# Side-chain replacements in a minibinder against a GreA/GreB C-terminal domain protein

The target was a transcription elongation factor GreA/GreB C-terminal domain-containing protein from Cytophagales, possibly a single domain of it. Its site combined a helical face rich in acidic residues with loops and a short stretch of strand bearing prolines and other aliphatic and charged side chains.

Target sequence: MDTTAIDKALIAIIEKRQQLNALTYEDESYDDIEDELHELEDDFIDEYGETLEDLLGDVHEEYKVDTEVLSPLSYIAQEYVDTGANELGKQFDCNHGQGVPVEVDELESKPTRLVIIPNPLRVILNVDSKNRKIVWQNEA

Starting minibinder, 85 residues: NEELYREIFEEFIKFQYYALYEIKSEEKIIKLFKLYLKSSLIYYGIEVSSEEAEELYYELKEEYWERNPHERERFEKYRRRRLRR

Modelled complex:
Amino acid sequence: MDTTAIDKALIAIIEKRQQLNALTYEDESYDDIEDELHELEDDFIDEYGETLEDLLGDVHEEYKVDTEVLSPLSYIAQEYVDTGANELGKQFDCNHGQGVPVEVDELESKPTRLVIIPNPLRVILNVDSKNRKIVWQNEA
Amino acid sequence: NEELYREIFEEFIKFQYYALYEIKSEEKIIKLFKLYLKSSLIYYGIEVSSEEAEELYYELKEEYWERNPHERERFEKYRRRRLRR
């Protein structure tokens, strides 16, 4: 799968969220930045929502995740760590506490979360504070 | 534990912000919150019953929106836009 457009769209969303998170309601630009973010998210879902829902559904099925598939936007981390850049834009990672809480039958007693990270596009299963598993990865 | 529960609820709103716009059923939102609460409380060795978690959801939701009326207004505006589909 060529994920270049998806990666660029997610990078833009993440950067806009970071921009908004650095503001407060007292900033005169807050409402404009928030509107821009929501427009990016709407466009993302309109263009790539079905593709990513199918991808996440396959991940849920393969890894026996017992919770419902949510909107792809839900799997975007609240906090990313910048790790570099390439010609597509910024690169990211995130900590174990990021992602959507899920239930996996074999992991019932462990806090488990799924997160999507762009550039390269990948889905990570964070288990506890100690373990991470790439459950889907774009090979390019 | 009151402050911890508030922190978990605030995290829940921020992490699931966009999914919450698209979920029509309050029952599903409560189920998602229960997962967030369970996932977070494990680190503190705290367990809550499903009934307690639901009571916490309503109490914390009311408290959060009273403290953050501008966020409530924007959340409802965006949610209505998403649900029109």

All structures were computed, and all effects came from comparing predicted interfaces, not from measurement. Each variant was compared with the parent, the best design so far, and replacements were carried forward only where stated. Residues belong to the binder unless labelled as the target's.

## Round 1: E22N

With E22N, recognition of the target was predicted to continue essentially unaltered. In helix 1, E22 only grazed target I45 and S71, and asparagine lay just as loosely against target S71 and L73, so there was probably little to lose.

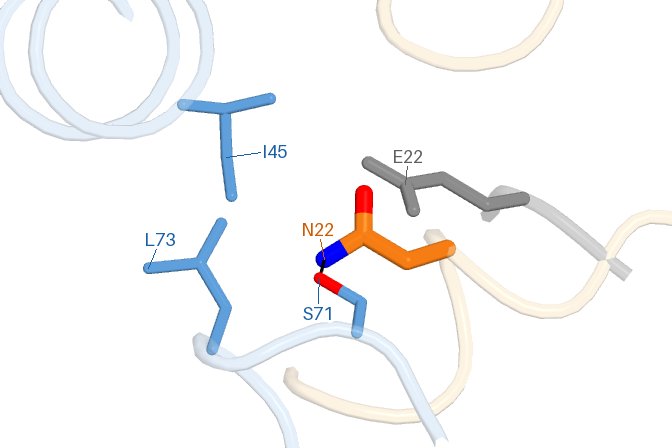
E22N near target I45, S71 and L73, with the old side chain gray, the new one orange and target residues blue. Dashes in these pictures mark polar contacts in a single prediction; only those that persist from model to model count as bonds in the text.

## Round 2: Y36F

Once Y36F was introduced, modelled binding became neither tighter nor weaker. Without its hydroxyl, this helix 2 ring still rested on target P101 and also reached target R113, suggesting that the ring sufficed in this parent.

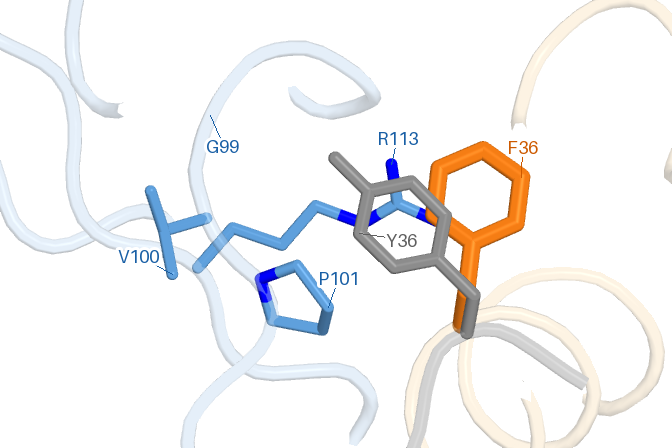
Y36F with target G99, V100, P101 and R113.

## Round 3: H70E

H70E versus the parent gave a predicted advantage to the variant, which became the new parent. Both side chains, in helix 4, lay against target Y25, while neighbouring E71 lost its hydrogen bond and packing there. These contacts did not explain the gain.

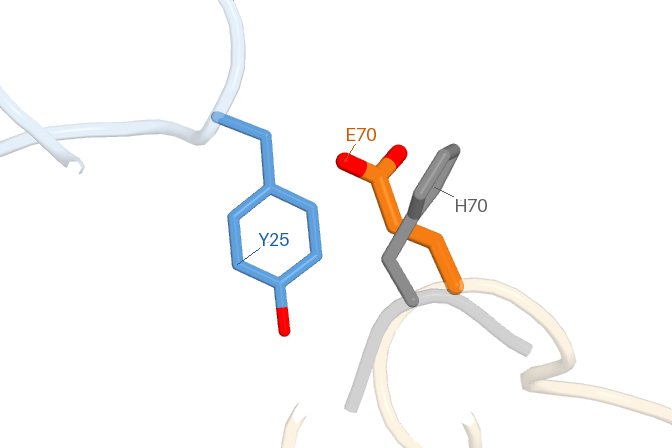
H70E beside target Y25.

## Round 4: F15Y/R74K/Y78K

With F15Y/R74K/Y78K, recognition was expected to deteriorate. Position 15 in helix 1 still touched target Q78 but lost its backbone hydrogen bond. In helix 4, K74 stayed against target Y25 and Y30 without arginine's salt bridges to target D31 and E34, and K78 traded a hydrogen bond to target D35 for a bridge to target E34. Lysine may have spanned two carboxylates less well than arginine, although no replacement was isolated.

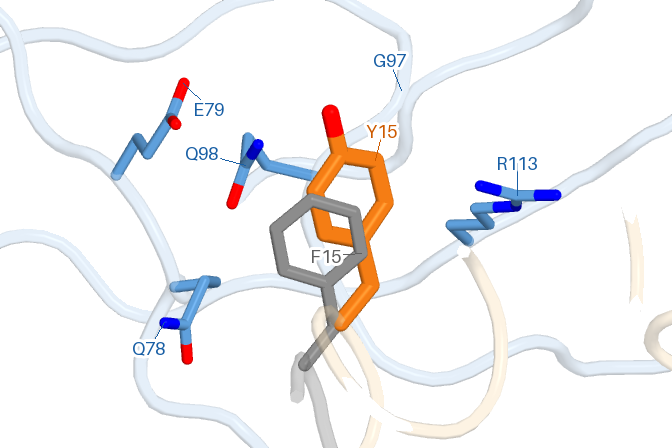
F15Y with target Q78, E79, G97, Q98 and R113.

## Round 5: Y36F

Once Y36F was introduced into the parent carrying E70, the design became a weaker predicted binder. The ring remained on target P101, but Y21 left target H38 and E22 lost a hydrogen bond to target S71. The replacement's effect thus seemed to depend on its background, for reasons the local contacts did not reveal.

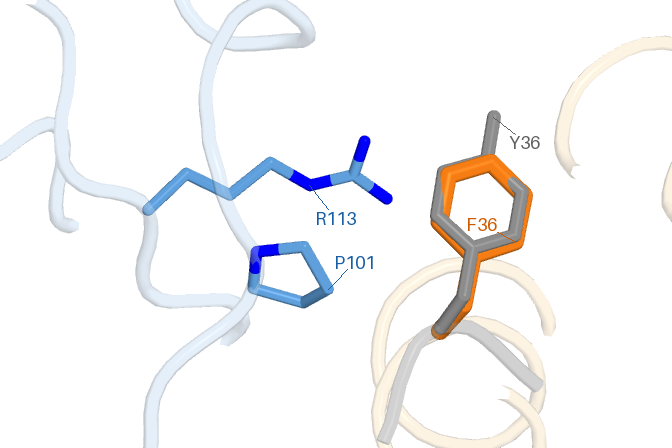
Y36F beside target P101 and R113.

## Round 6: E70V

For E70V versus the parent, the computed advantage went to the parent. Valine met target Y25 as glutamate had, leaving the cost of this small, branched side chain unexplained by contacts.

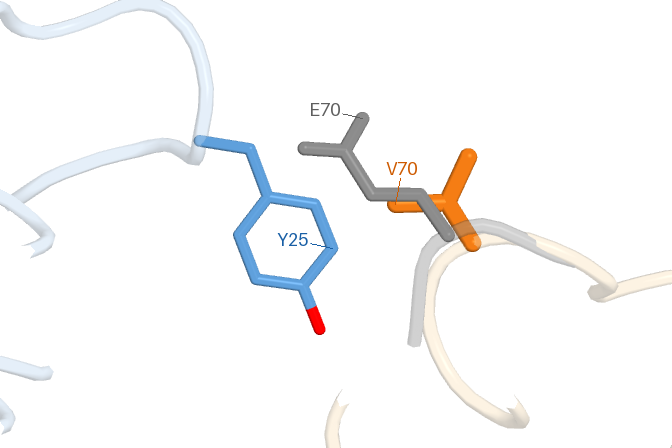
E70V beside target Y25.

## Round 7: S39Q/E70L/R81Y

With S39Q/E70L/R81Y, recognition was predicted to improve greatly, and all three replacements were carried forward. In helix 2, S39 had hydrogen-bonded to target R113; the longer glutamine bonded to the backbone of target V102 and T112 and lay against target P111. In helix 4, Y81 exchanged arginine's salt bridge with target D42 for a hydrogen bond, and its ring covered target H38 and D42. L70 stayed on target Y25.

Combining hydrogen bonds with packing at positions 39 and 81 plausibly helped, but the individual contributions could not be separated.

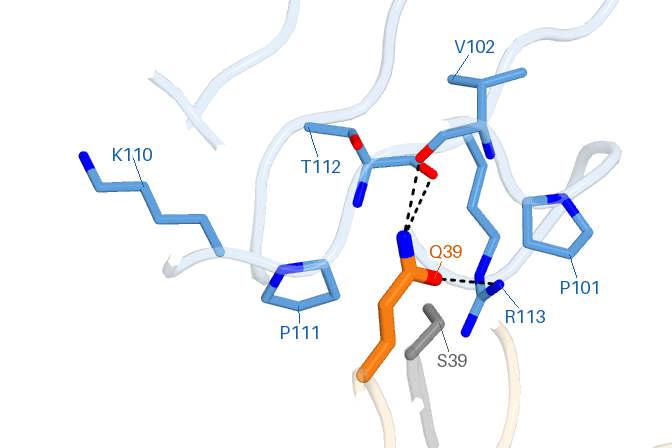
S39Q among target P101, V102 and K110 to R113.

## Round 8: Q16L/Y18N

Once Q16L/Y18N was introduced, modelled binding became far weaker. Leucine could not reproduce the hydrogen bond from Q16 to the backbone of target G99. N18 only skimmed target R17 and Q78, where the larger tyrosine had packed. Either loss could have loosened helix 1.

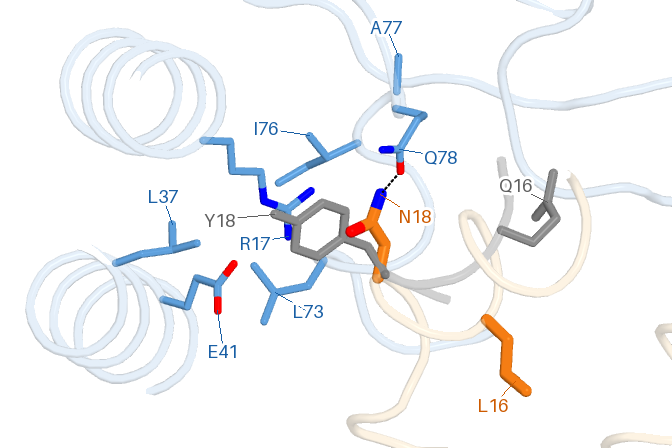
Q16L/Y18N with target residues including R17, L37, L73 and Q78.

## Round 9: Y36D/K77V

Comparing Y36D/K77V with the parent, predicted binding favored the parent. D36 formed a salt bridge with target R113 but gave up the ring's packing on target P101 and R113. In helix 4, valine removed the bridge from K77 to target E34. The new charge pair apparently did not repay these losses.

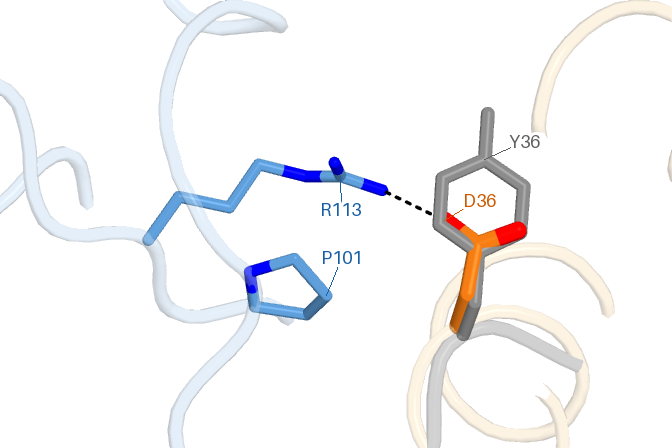
Y36D beside target P101 and R113.

## Round 10: Y18D/K28N

With Y18D/K28N, recognition was expected to deteriorate sharply. D18 paired with target R17 and hydrogen-bonded to target Q78, but sacrificed aromatic packing and brought a negative charge near target E41. In helix 2, N28 lost lysine's salt bridge with target E68. Repulsion and lost contacts may both have contributed.

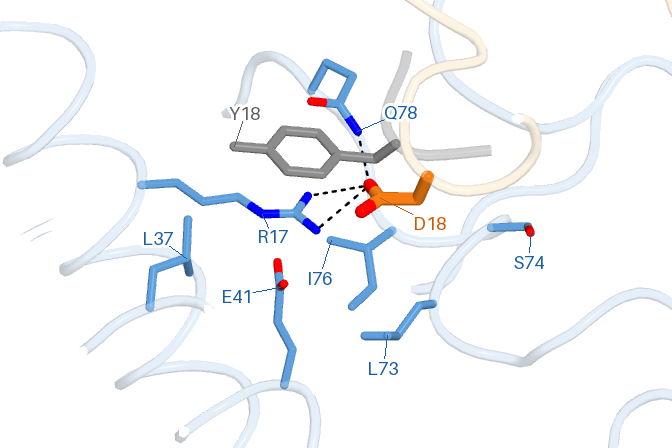
Y18D with target residues including R17, E41 and Q78.

## Round 11: F15N/Y17N

Once F15N/Y17N was introduced, the design became a tighter predicted binder and the new parent. Both helix 1 rings had only brushed target Q78. Afterwards N15 made a backbone hydrogen bond to that residue, and N17 also hydrogen-bonded to it. Small amides may have suited this polar spot better than loosely placed rings, though neither was tested alone.

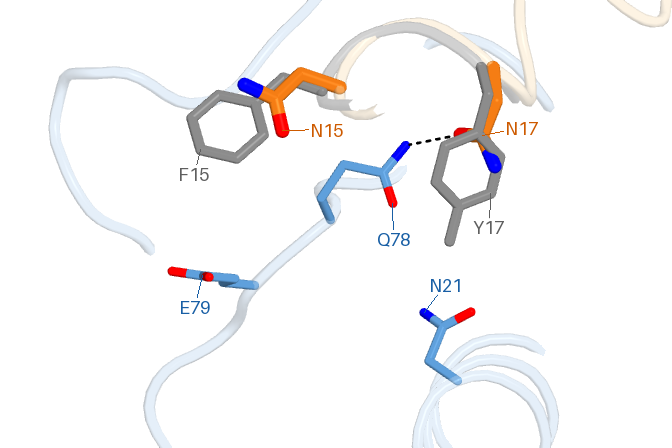
F15N/Y17N with target N21, Q78 and E79.

## Round 12: R85N

R85N versus the parent was about a tie in computed binding. The terminal residue lost its salt bridge with target D46 and found no lasting substitute. A charge pair at a probably mobile chain end appeared to be worth little.

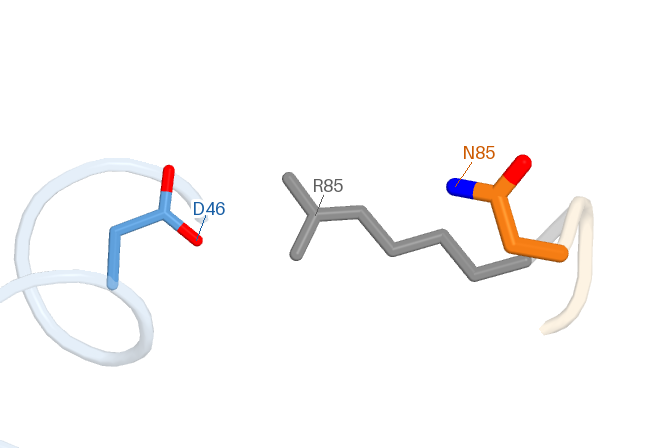
R85N near target D46.

## Round 13: Q16K

With Q16K, recognition was predicted to deteriorate severely. The hydrogen bond to the backbone of target G99 vanished, and K16 instead made a backbone hydrogen bond to target R17. N15 and N17 both lost their bonds to target Q78. This pattern suggested that the longer, charged side chain had displaced helix 1.

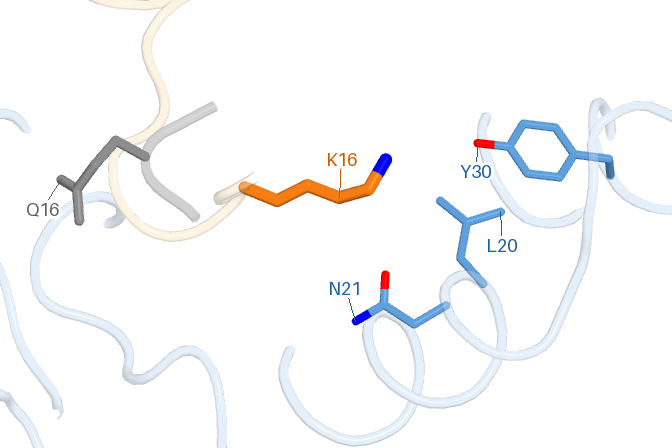
Q16K with target L20, N21 and Y30, the old binder superimposed on the new pose.

## Round 14: Y81N/R84V

Once Y81N/R84V was introduced, modelled binding became weaker. Y81 had covered target H38 and hydrogen-bonded to target D42, with which R84 in the terminal loop had formed a salt bridge. Neither new residue held a stable contact, probably because asparagine lacked the reach and valine the charge.

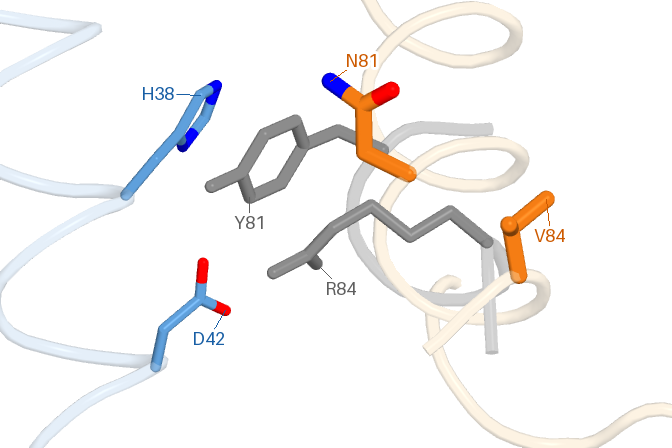
Y81N/R84V near target H38 and D42.

## Round 15: Q16Y/I23F/R82W

For Q16Y/I23F/R82W versus the parent, the parent held a large predicted advantage. Y16 kept the bond to target G99 and added packing on target V100 and P101, while loop residue F23 settled on target L70. In helix 4, W82 exchanged a salt bridge with target D42 for packing on target H38, E41 and D42.

However, N17, Y18 and A19 lost their respective contacts with target Q78, R17 and S74. The added bulk may have disturbed the seating of helix 1.

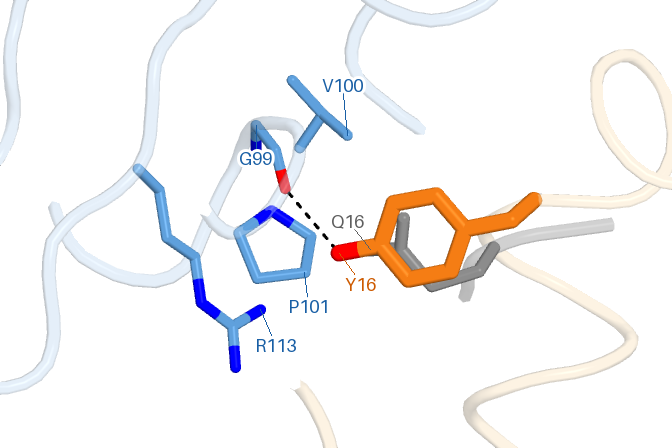
Q16Y with target G99, V100, P101 and R113.

## Round 16: E59R/L70E

With E59R/L70E, recognition was expected to remain about the same. Position 59 in helix 3 had no persistent target contact with either charge, and both L70 and E70 merely grazed target Y25. R74 lost its bridge to target E34 without evident cost.

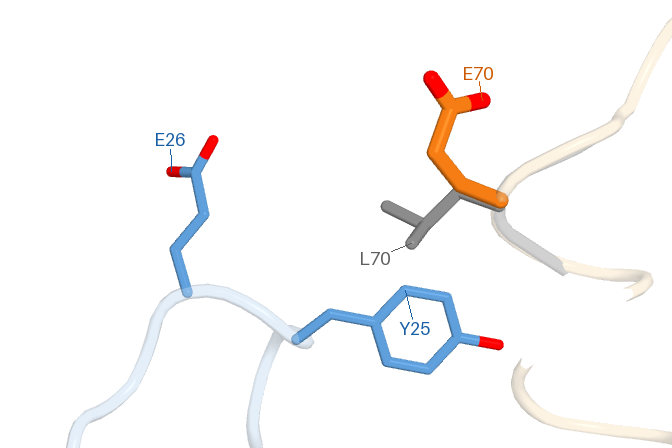
L70E near target Y25 and E26.

## Round 17: Y18E/Q39V/R82K

Once Y18E/Q39V/R82K was introduced, the design became a much weaker predicted binder. E18 paired with target R17 but lost tyrosine's packing on target R17 and L37 and approached the like charge of target E41. V39 still touched target P101 and P111 but lacked glutamine's hydrogen bonds. K82 preserved the bridge to target D42, making positions 18 and 39 the likelier causes.

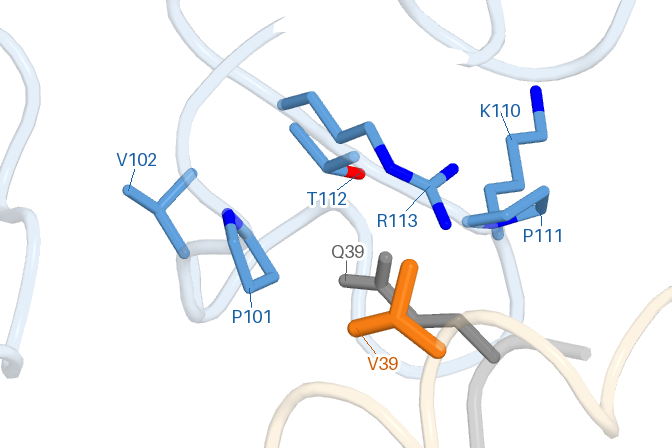
Q39V among target P101, V102 and K110 to R113.

## Round 18: K28R/Q39F

K28R/Q39F and the parent came out roughly level in modelled binding. R28 maintained the salt bridge with target E68. F39 gave up the bonds to the target backbone but spread across target P101, V102, K110, P111 and T112. Broad packing may have compensated in a way the smaller valine could not.

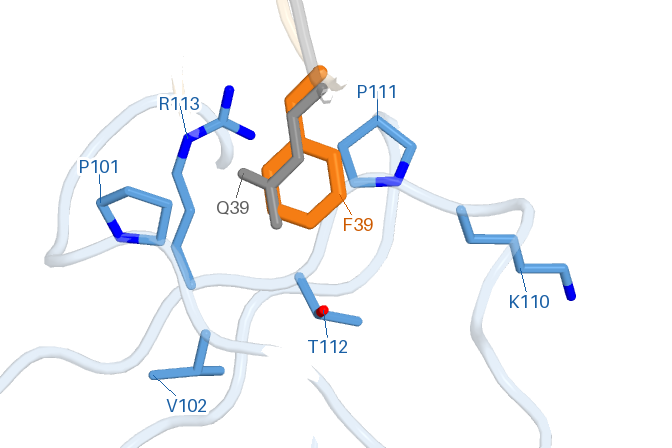
Q39F among target P101, V102 and K110 to R113.

## Round 19: Q16Y/Y18R

With Q16Y/Y18R, recognition was predicted to deteriorate greatly. Y16 again retained the bond to target G99. R18 kept the packing on target R17 and L37 and bridged to target E34, but set its positive charge beside target R17. Meanwhile N17 lost its bond to target Q78, and K77 its bridges to target D31 and E34. Repulsion at position 18 and bulk at position 16 were both plausible causes.

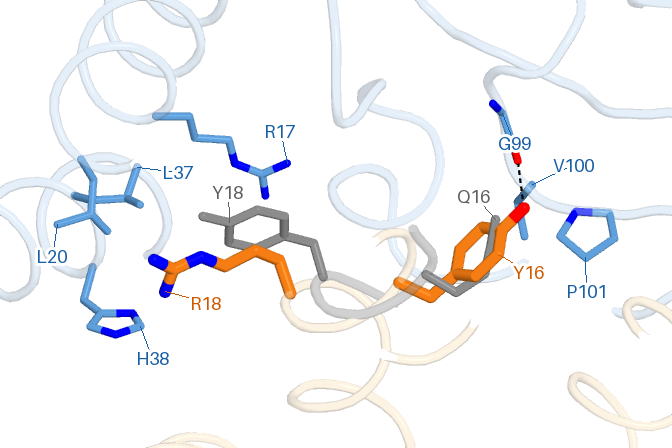
Q16Y/Y18R with target residues including R17, L37, G99 and P101.

## The final design and the target's preferences

The best design emerged from round 11. It differed from the start by F15N/Y17N/S39Q/H70L/R81Y, ranked far above it in predicted binding, and had a confidently modelled interface.

Final sequence: NEELYREIFEEFIKNQNYALYEIKSEEKIIKLFKLYLKQSLIYYGIEVSSEEAEELYYELKEEYWERNPLERERFEKYRRYRLRR

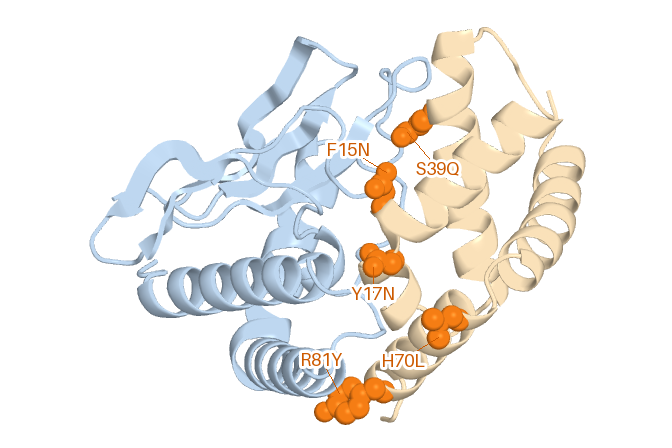
The final complex, with the target pale blue, the binder pale orange and side chains that differ from the start as orange spheres.

In helix 1, the predictions favored neutral amides around an aromatic residue: Q16 bonded to the backbone of target G99, N15 and N17 at target Q78, and Y18 against target R17 and L37. Every variant that altered position 16 or 18 fared far worse, although only Q16K was tested alone. With target R17 and E41 both nearby, either charge at position 18 appeared best avoided.

In helix 2, they favored tyrosine at position 36 against target P101. Position 39 appeared to need either glutamine's hydrogen bonds to the target backbone or phenylalanine's broad packing.

In helix 4 and the tail, they favored basic residues (R74, K77, R82 and R84) facing target D31, E34 and D42, with Y78 and Y81 over target H38. Variants that shortened these side chains ranked lower, always with several replacements at once. R85 was dispensable, and position 70 followed no clear chemical rule. Across the site, the predictions generally disfavored adding a salt bridge or a bulky ring at the expense of established packing and hydrogen bonds.